# Mutating a minibinder against a SnoaL-like protein

Our target is a SnoaL-like domain-containing protein from Sphingomonadaceae.

Target sequence: MQDRQEIADILHQYCRGMDLLDLDLLAGAFTEDGFLDIGPDPRLQTRGAGNIYEAMKRMKRFSRSSHHLSNIQIAFESADRARCTSYIMAWHETPDGHTGTMMGQYHDKLVRTPAGWRIAERQLRMSGNDAGFQTNVHKAERNQL

Starting binder: GVSYEEQIQDLEDLAEEVRERAEENGGELTDDDVDEFLDKVLEILQEAGVSPIMVYFVVVFNSHVDADILLEAIEQAIERLRALEAQ

Predicted complex (target, then binder):
Amino acid sequence: MQDRQEIADILHQYCRGMDLLDLDLLAGAFTEDGFLDIGPDPRLQTRGAGNIYEAMKRMKRFSRSSHHLSNIQIAFESADRARCTSYIMAWHETPDGHTGTMMGQYHDKLVRTPAGWRIAERQLRMSGNDAGFQTNVHKAERNQL
Amino acid sequence: GVSYEEQIQDLEDLAEEVRERAEENGGELTDDDVDEFLDKVLEILQEAGVSPIMVYFVVVFNSHVDADILLEAIEQAIERLRALEAQ
Repeated sequence: MQDRQEIADILHQYCRGMDLLDLDLLAGAFTEDGFLDIGPDPRLQTRGAGNIYEAMKRMKRFSRSSHHLSNIQIAFESADRARCTSYIMAWHETPDGHTGTMMGQYHDKLVRTPAGWRIAERQLRMSGNDAGFQTNVHKAERNQL
Repeated sequence: GVSYEEQIQDLEDLAEEVRERAEENGGELTDDDVDEFLDKVLEILQEAGVSPIMVYFVVVFNSHVDADILLEAIEQAIERLRALEAQ
């Protein structure tokens, strides 16, 4: 029970860090060698909490954002390892008032460290967006009927 | 319909400027270069009255912004303007 709440808290910490542009809070959700994976191109992949810190400085180009996490499902592989799927809906605003929303899933690997649970790997799989970008991100797949 | 030929040409000229600057620097751009070129992309889209939101996402998703990412952002902007002309 405590582990489920701690994992959820660390997932929400990432979202708060993004929306506050608190890069220490954001990077602190990861293990030191944590991996953020947005797409198959190496330019869409960031390894290391320090590198995640540096890469996420580009979020400053949005004037506001709001990351909303839901549908959290946790599977424990051991006392110290878990996998998690969660849904993300993230609204963004540019300084001149244009807005865009992306929706997707985080597929996470979590590990227990001496400091608590941390994200070892986070893969974003996009379900959709209204922003119109064509970057080759990972896509959320649907079953074929 | 609305013509975006002037803005498309300006974006194409900007893409060539990005390539030239990167060639001078061995394929690399400084952070100031990236900011300068991105600001120009955003200015051209503002002149067209077209939302720049996709450009922001292209930039933010990448772990590092370099000439290739700027060229990709410019290319997506051109494609957007051409799609709007076809409507």

Every structure and outcome here is a computed prediction about the interface, and none is a measurement.

## Y to F at position 56, S to A at position 63

Binder Y56 rests against target R61, F62, T94 and P95, while loop residue S63 touches target T46 and hydrogen-bonds to R43 and R58. Our prediction is improved binding, so this variant becomes the parent sequence. F56 keeps the same neighbors, suggesting the hydroxyl is dispensable, and A63 keeps only the backbone bond to R43. We can't credit either mutation alone.

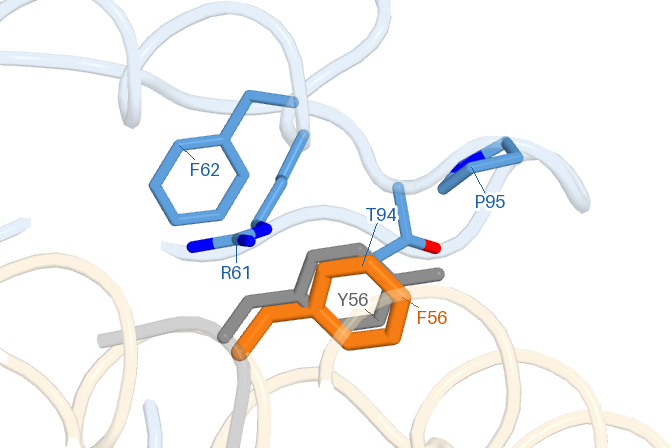
Y to F at position 56 beside target R61, F62, T94 and P95, with the old side chain gray, the new orange and the target blue. In every panel, a dashed line is a polar contact in that particular model; some don't hold up in repeat predictions, and the text doesn't count them.

## S to E at position 51, I to Y at position 53

Binder S51 touches target H98, and I53 lies against T94, T99, G100 and A131. Given these mutations, the binder is predicted to bind far worse. Y53 hydrogen-bonds to target H92, but binder F57 loses target F62, H92 and G100. The tyrosine may be crowding its neighbor out.

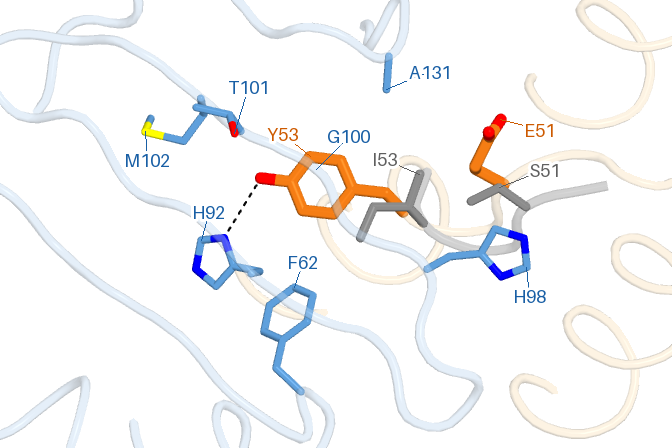
E51 and Y53 with target F62, H92, H98 and G100.

## D to N at position 31, A to E at position 63

Let's talk about binder D31, which grazes target R61, and A63, backbone-bonded to target R43. Mutating them hurts predicted binding badly. N31 has no lasting contact, and E63 trades the R43 bond for contacts with target A55 and R58, perhaps pulling the loop out of place.

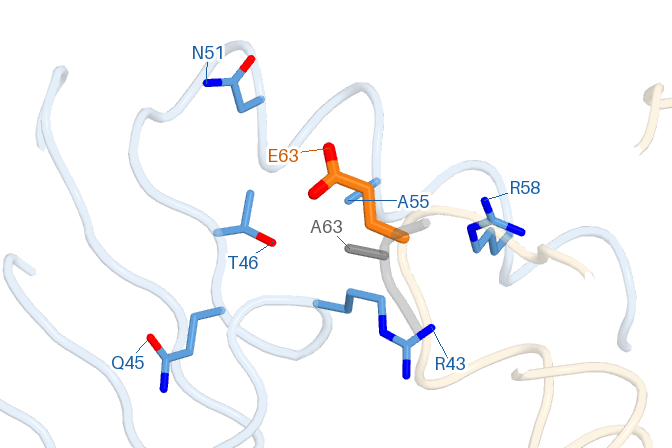
A to E at position 63 near target R43, A55 and R58.

## S to H at position 51, N to W at position 62, H to W at position 64

Binder S51 meets target H98, while N62 and H64 both brush target R43. Predicted binding is greatly weakened relative to the parent sequence. The complex can't be modelled reliably, possibly because two nearby tryptophans overload the loop.

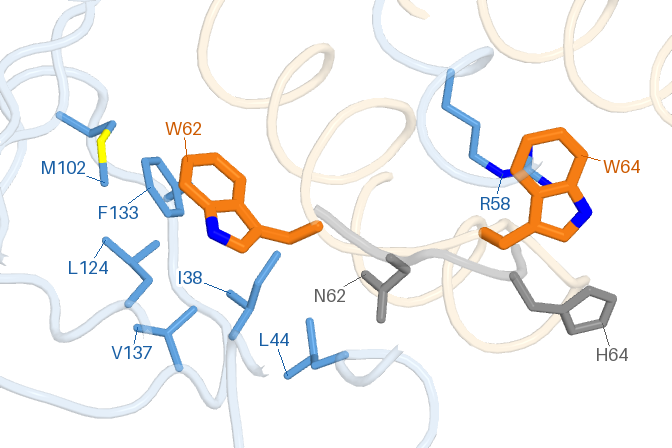
W62 and W64, laid onto the earlier pose, near target L44, R58 and F133.

## Q to D at position 46, N to F at position 62

Binder Q46 has no stable partner, and N62 skims target R43, L44 and R58. With these mutations, we expect worse binding. F62 reaches target D41, R43, L44 and N136, but binder V34, L38 and L42 lose contacts, which may outweigh the gain.

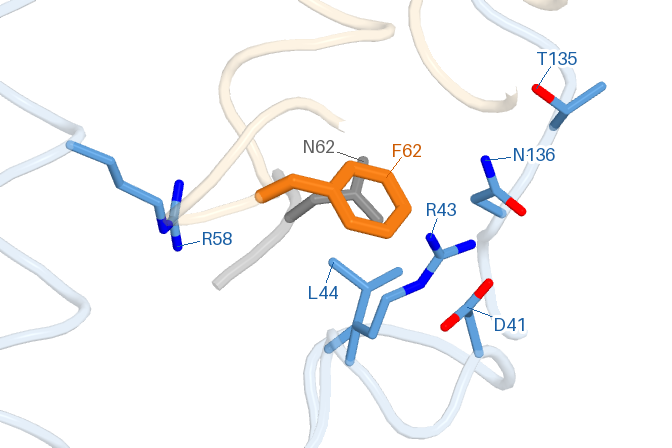
N to F at position 62 among target D41, R43, L44 and N136.

## L to D at position 42, Q to K at position 46, F to Y at position 56

Consider binder L42, against target P95 and D96; Q46, without a partner; and F56, beside target R61, F62, T94 and P95. These mutations help predicted binding, giving us a new parent sequence. Y56 keeps those neighbors and K46 grazes target D96. Binder D42 and D39 form salt bridges with target R61, and D35 with R58, so charge pairing plausibly contributes.

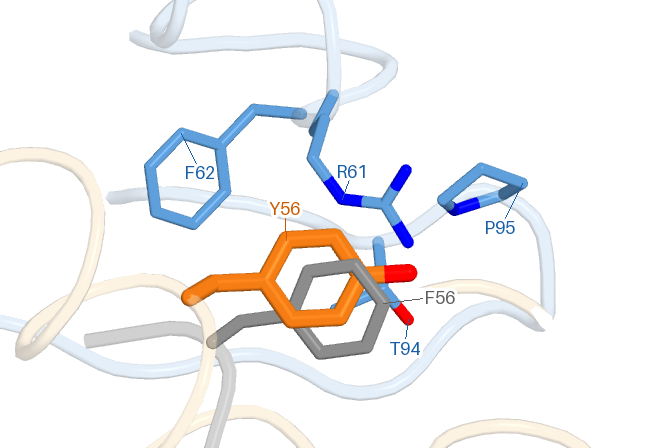
F to Y at position 56 beside target R61, F62, T94 and P95.

## L to D at position 38, P to L at position 52, M to Y at position 54

Binder L38 leans on target R61, P52 on H98, and M54 on G132 and F133. The computed verdict is much weaker binding. L52 moves to target D96, and Y54 adds A131. D38 pairs with target R61 as binder D39 lets go, so the extra acid may merely compete.

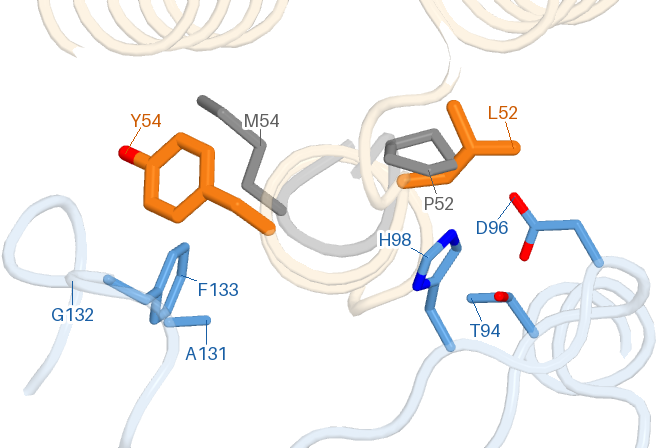
L52 and Y54 with target D96, H98, A131 and F133.

## A to Q at position 63, E to M at position 79

Binder A63 holds the backbone of target R43, and E79 brushes target Q134. With this pair, the binder is expected to bind about the same, and the parent sequence stays. M79 makes no steady contact. Q63 keeps the R43 bond and adds others to target P42, Q45 and R58, without evident payoff.

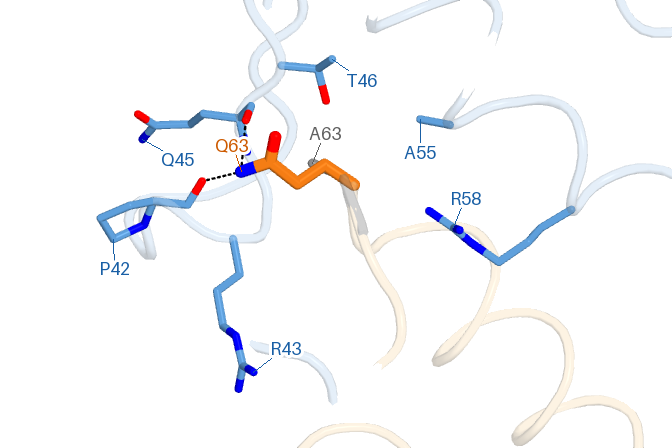
A to Q at position 63 near target P42, R43, Q45 and R58.

## F to K at position 57, F to N at position 61

Let's turn to the third helix. Binder F57 nestles among target F62, H92, M102, A131 and F133, and binder F61 among I38, M102, F133, T135 and V137. These mutations severely hurt predicted binding. No reliable binding mode emerges, probably because polar side chains suit this largely nonpolar pocket poorly.

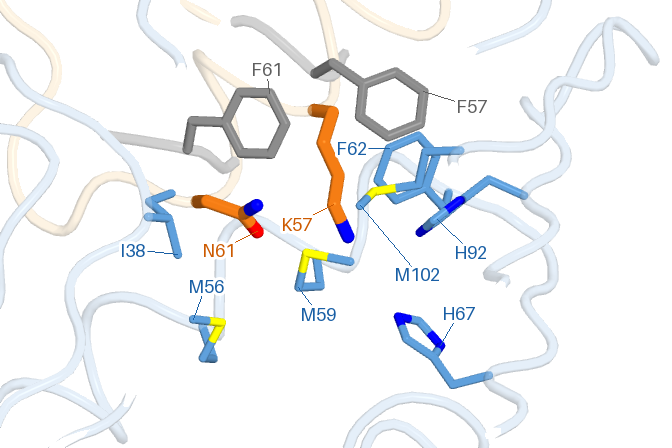
K57 and N61 with target I38, F62, H92 and M102.

## L to V at position 38, Y to F at position 56

Binder L38 and Y56 both touch target R61, with Y56 also meeting F62, T94 and P95. Binding is predicted to weaken relative to the parent sequence. V38 still reaches R61, but F56 loses P95, and binder D35 and D42 lose salt bridges. The shorter valine may support the arginine less well.

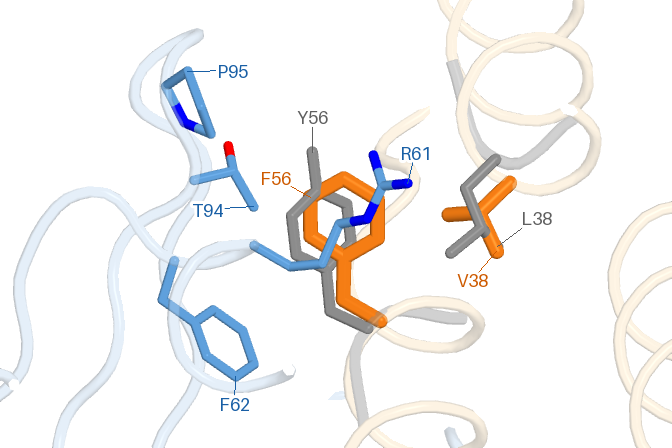
V38 and F56 beside target R61, F62, T94 and P95.

## D to T at position 39, Y to W at position 56, V to F at position 60

Binder D39 pairs with target R61, Y56 lies between R61 and P95, and V60 touches R58 and M59. Given these mutations, we expect far worse binding. W56 keeps its neighbors and F60 adds target F62, but binder positions 38, 39 and 42 all release R61. Added bulk and lost charge could both contribute.

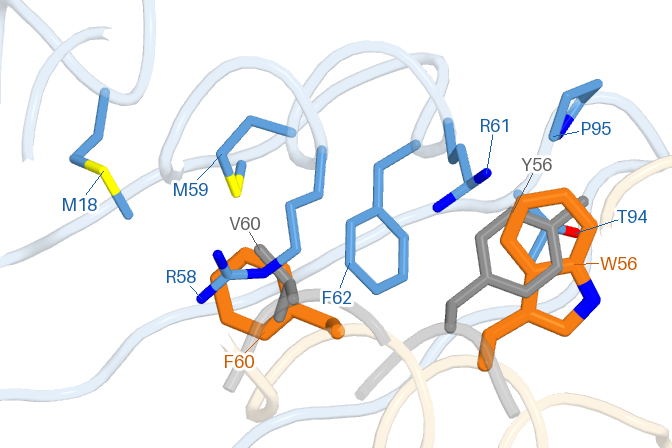
W56 and F60 among target R58, M59, R61 and F62.

## S to L at position 51, A to T at position 63

Let's look at binder S51, on target H98, and A63, bonded to target R43. Mutating both hurts predicted binding greatly. L51 retains H98, while T63 adds target T46 and hydrogen bonds. Salt bridges to target R58 and R61 disappear, but the cause is unclear.

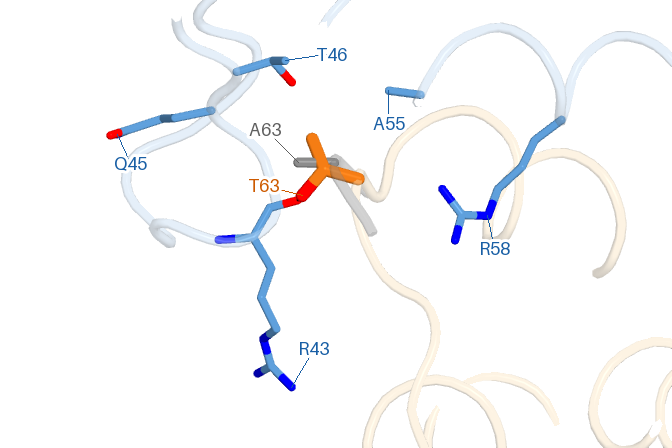
A to T at position 63 near target R43, T46 and R58.

## L to F at position 38, P to Q at position 52

Binder L38 contacts target R61, and P52 contacts H98. The prediction is weakened binding. F38 stays on R61, while Q52 leaves H98 for T94 and a hydrogen bond to D96. Losing proline's rigidity may loosen the loop.

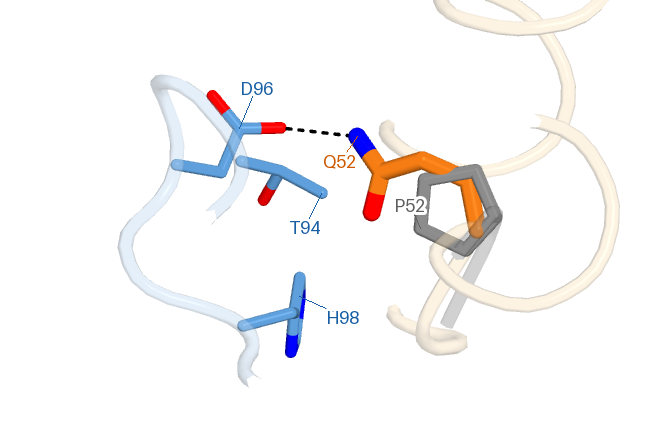
P to Q at position 52 near target T94, D96 and H98.

## Y to F at position 56, N to A at position 62

Binder Y56 touches target R61, F62, T94 and P95, and N62 skims R43 and L44. Given this pair, the binder is predicted to bind better, and it becomes the parent sequence. F56 loses P95, while the backbone at A62 bonds to target R58. The same phenylalanine fared worse alongside V38, so its companion mutation seems to matter. Salt bridges from binder D31, D35 and D42 vanish even here, so losing those can't by itself explain earlier setbacks.

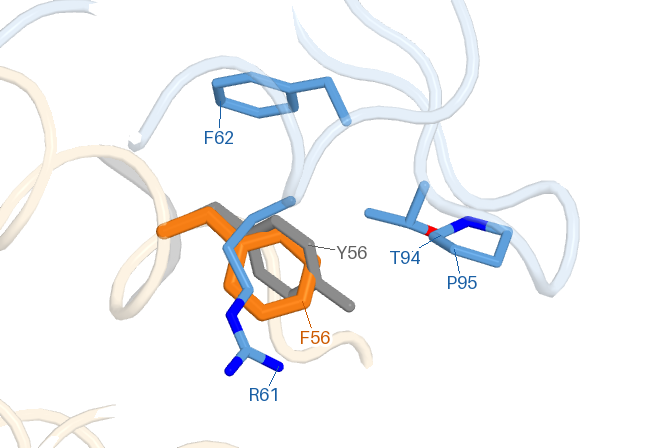
Y to F at position 56 beside target R61, F62, T94 and P95.

## F to Y at position 61, A to L at position 63

Consider binder F61, among target I38, M102, F133, T135 and V137, and A63, against R43 and T46. These mutations hurt predicted binding sharply. L63 wedges toward target L36 and I38, while Y61 shifts toward L124 and M126, keeping only M102. The hydroxyl or the leucine may be displacing the ring.

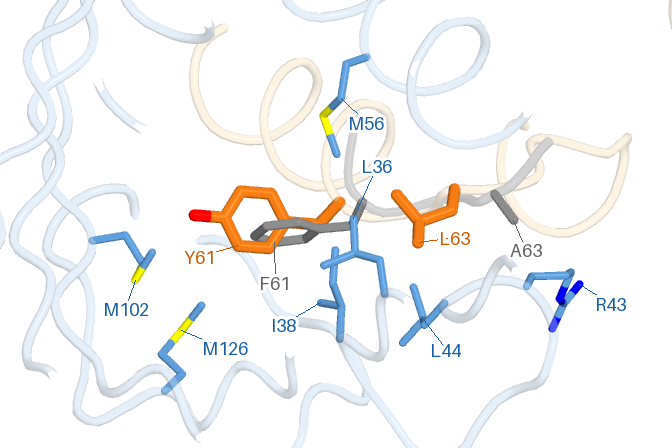
Y61 and L63 among target L36, I38, M102 and M126.

## D to S at position 39, F to P at position 57, Q to T at position 76

Binder D39 pairs with target R61, F57 fills the pocket by H92 and M102, and Q76 hydrogen-bonds to the Q134 backbone. Computed binding is greatly weakened. The binder shifts, S39 loses its partner, T76 moves to target F133, and P57 makes only glancing contact. Proline probably both empties the pocket and distorts the helix.

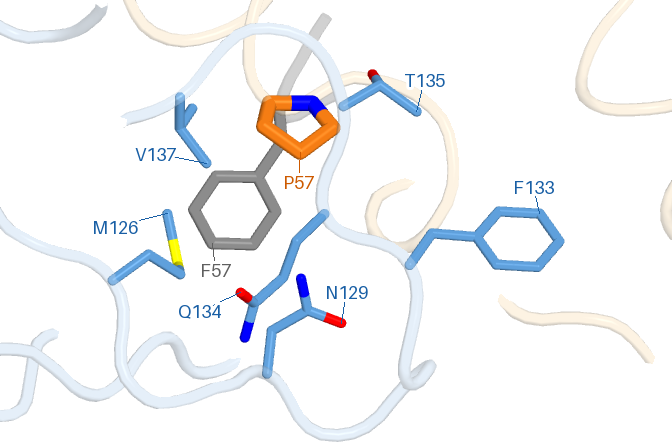
F to P at position 57 near target M126, F133 and V137, with the old binder laid onto the new pose.

## F to I at position 56, D to T at position 68

Binder F56 touches target R61, F62 and T94, and D68 grazes R43. With these mutations, we expect essentially unchanged binding, and keep the parent sequence. T68 settles against R43, and I56 retains the same neighbors, suggesting a ring isn't essential there.

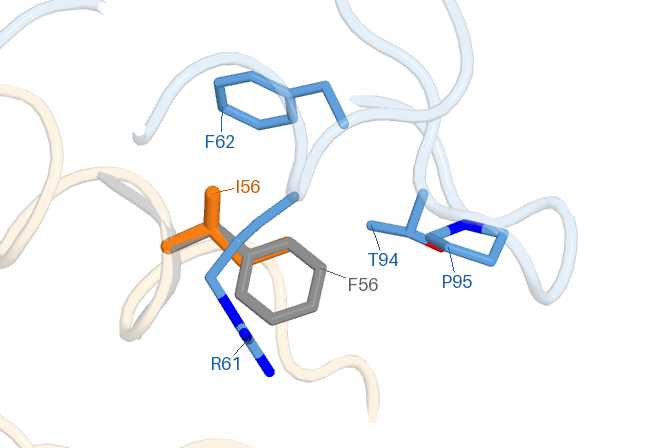
F to I at position 56 beside target R61, F62 and T94.

## S to Q at position 51, I to Y at position 53

Let's talk about binder S51, on target H98, and I53, against target F62, H92, T94, T99 and A131. These mutations hurt predicted binding badly. Q51 hydrogen-bonds to the T99 backbone and Y53 to H92, but binder P52 loses target T94 and H98. Again, larger side chains seem to fit poorly here.

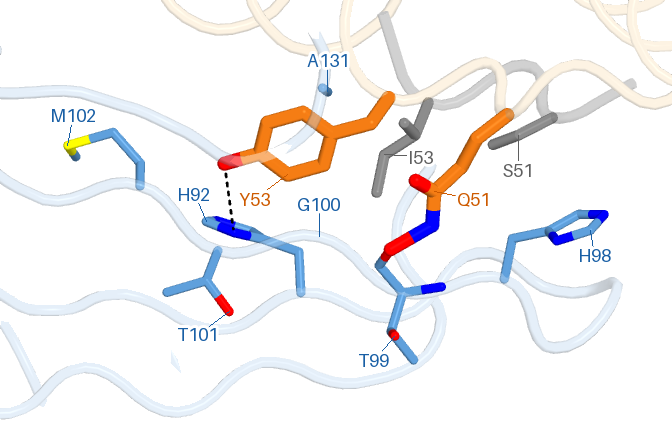
Q51 and Y53 with target H92, H98, T99 and G100.

## What this target wants

The best design differs from the start by carrying D42, K46, F56, A62 and A63. It is predicted to bind far better, with a confidently modelled interface.

Final binder: GVSYEEQIQDLEDLAEEVRERAEENGGELTDDDVDEFLDKVDEILKEAGVSPIMVFFVVVFAAHVDADILLEAIEQAIERLRALEAQ

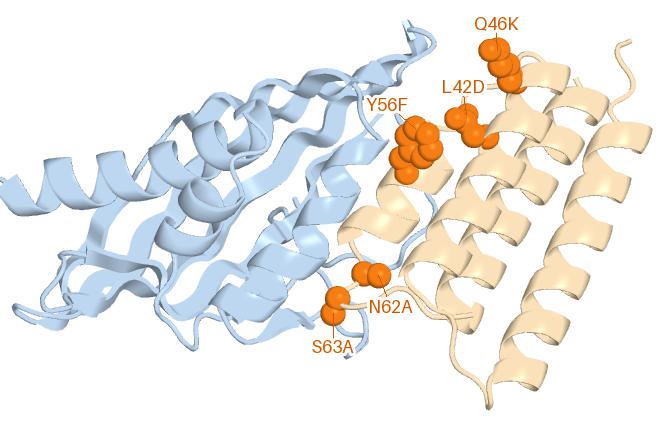
The final complex, target pale blue and binder pale orange, with changed side chains as orange spheres.

Remembering that mutations always came in groups, the predictions favor a nonpolar third helix. Keep binder F57 and F61 in the pocket around target M102 and F133, flanked by I53, M54 and V60. Position 56 accommodates phenylalanine, tyrosine or isoleucine.

Around target R61, they favor binder L38 with the acids D35 and D39. In the loops, they favor S51 and P52 beside target H98, and alanines at 62 and 63, bonded through their backbones to target R58 and R43. Glutamine also appears tolerated at 63. Binder Q76 holds the backbone of target Q134 at the edge.

The predictions argue against polar residues or proline in the pocket, larger residues at 51 and 53, and aromatics at 62. Extra hydrogen bonds alone are no guarantee of better predicted binding.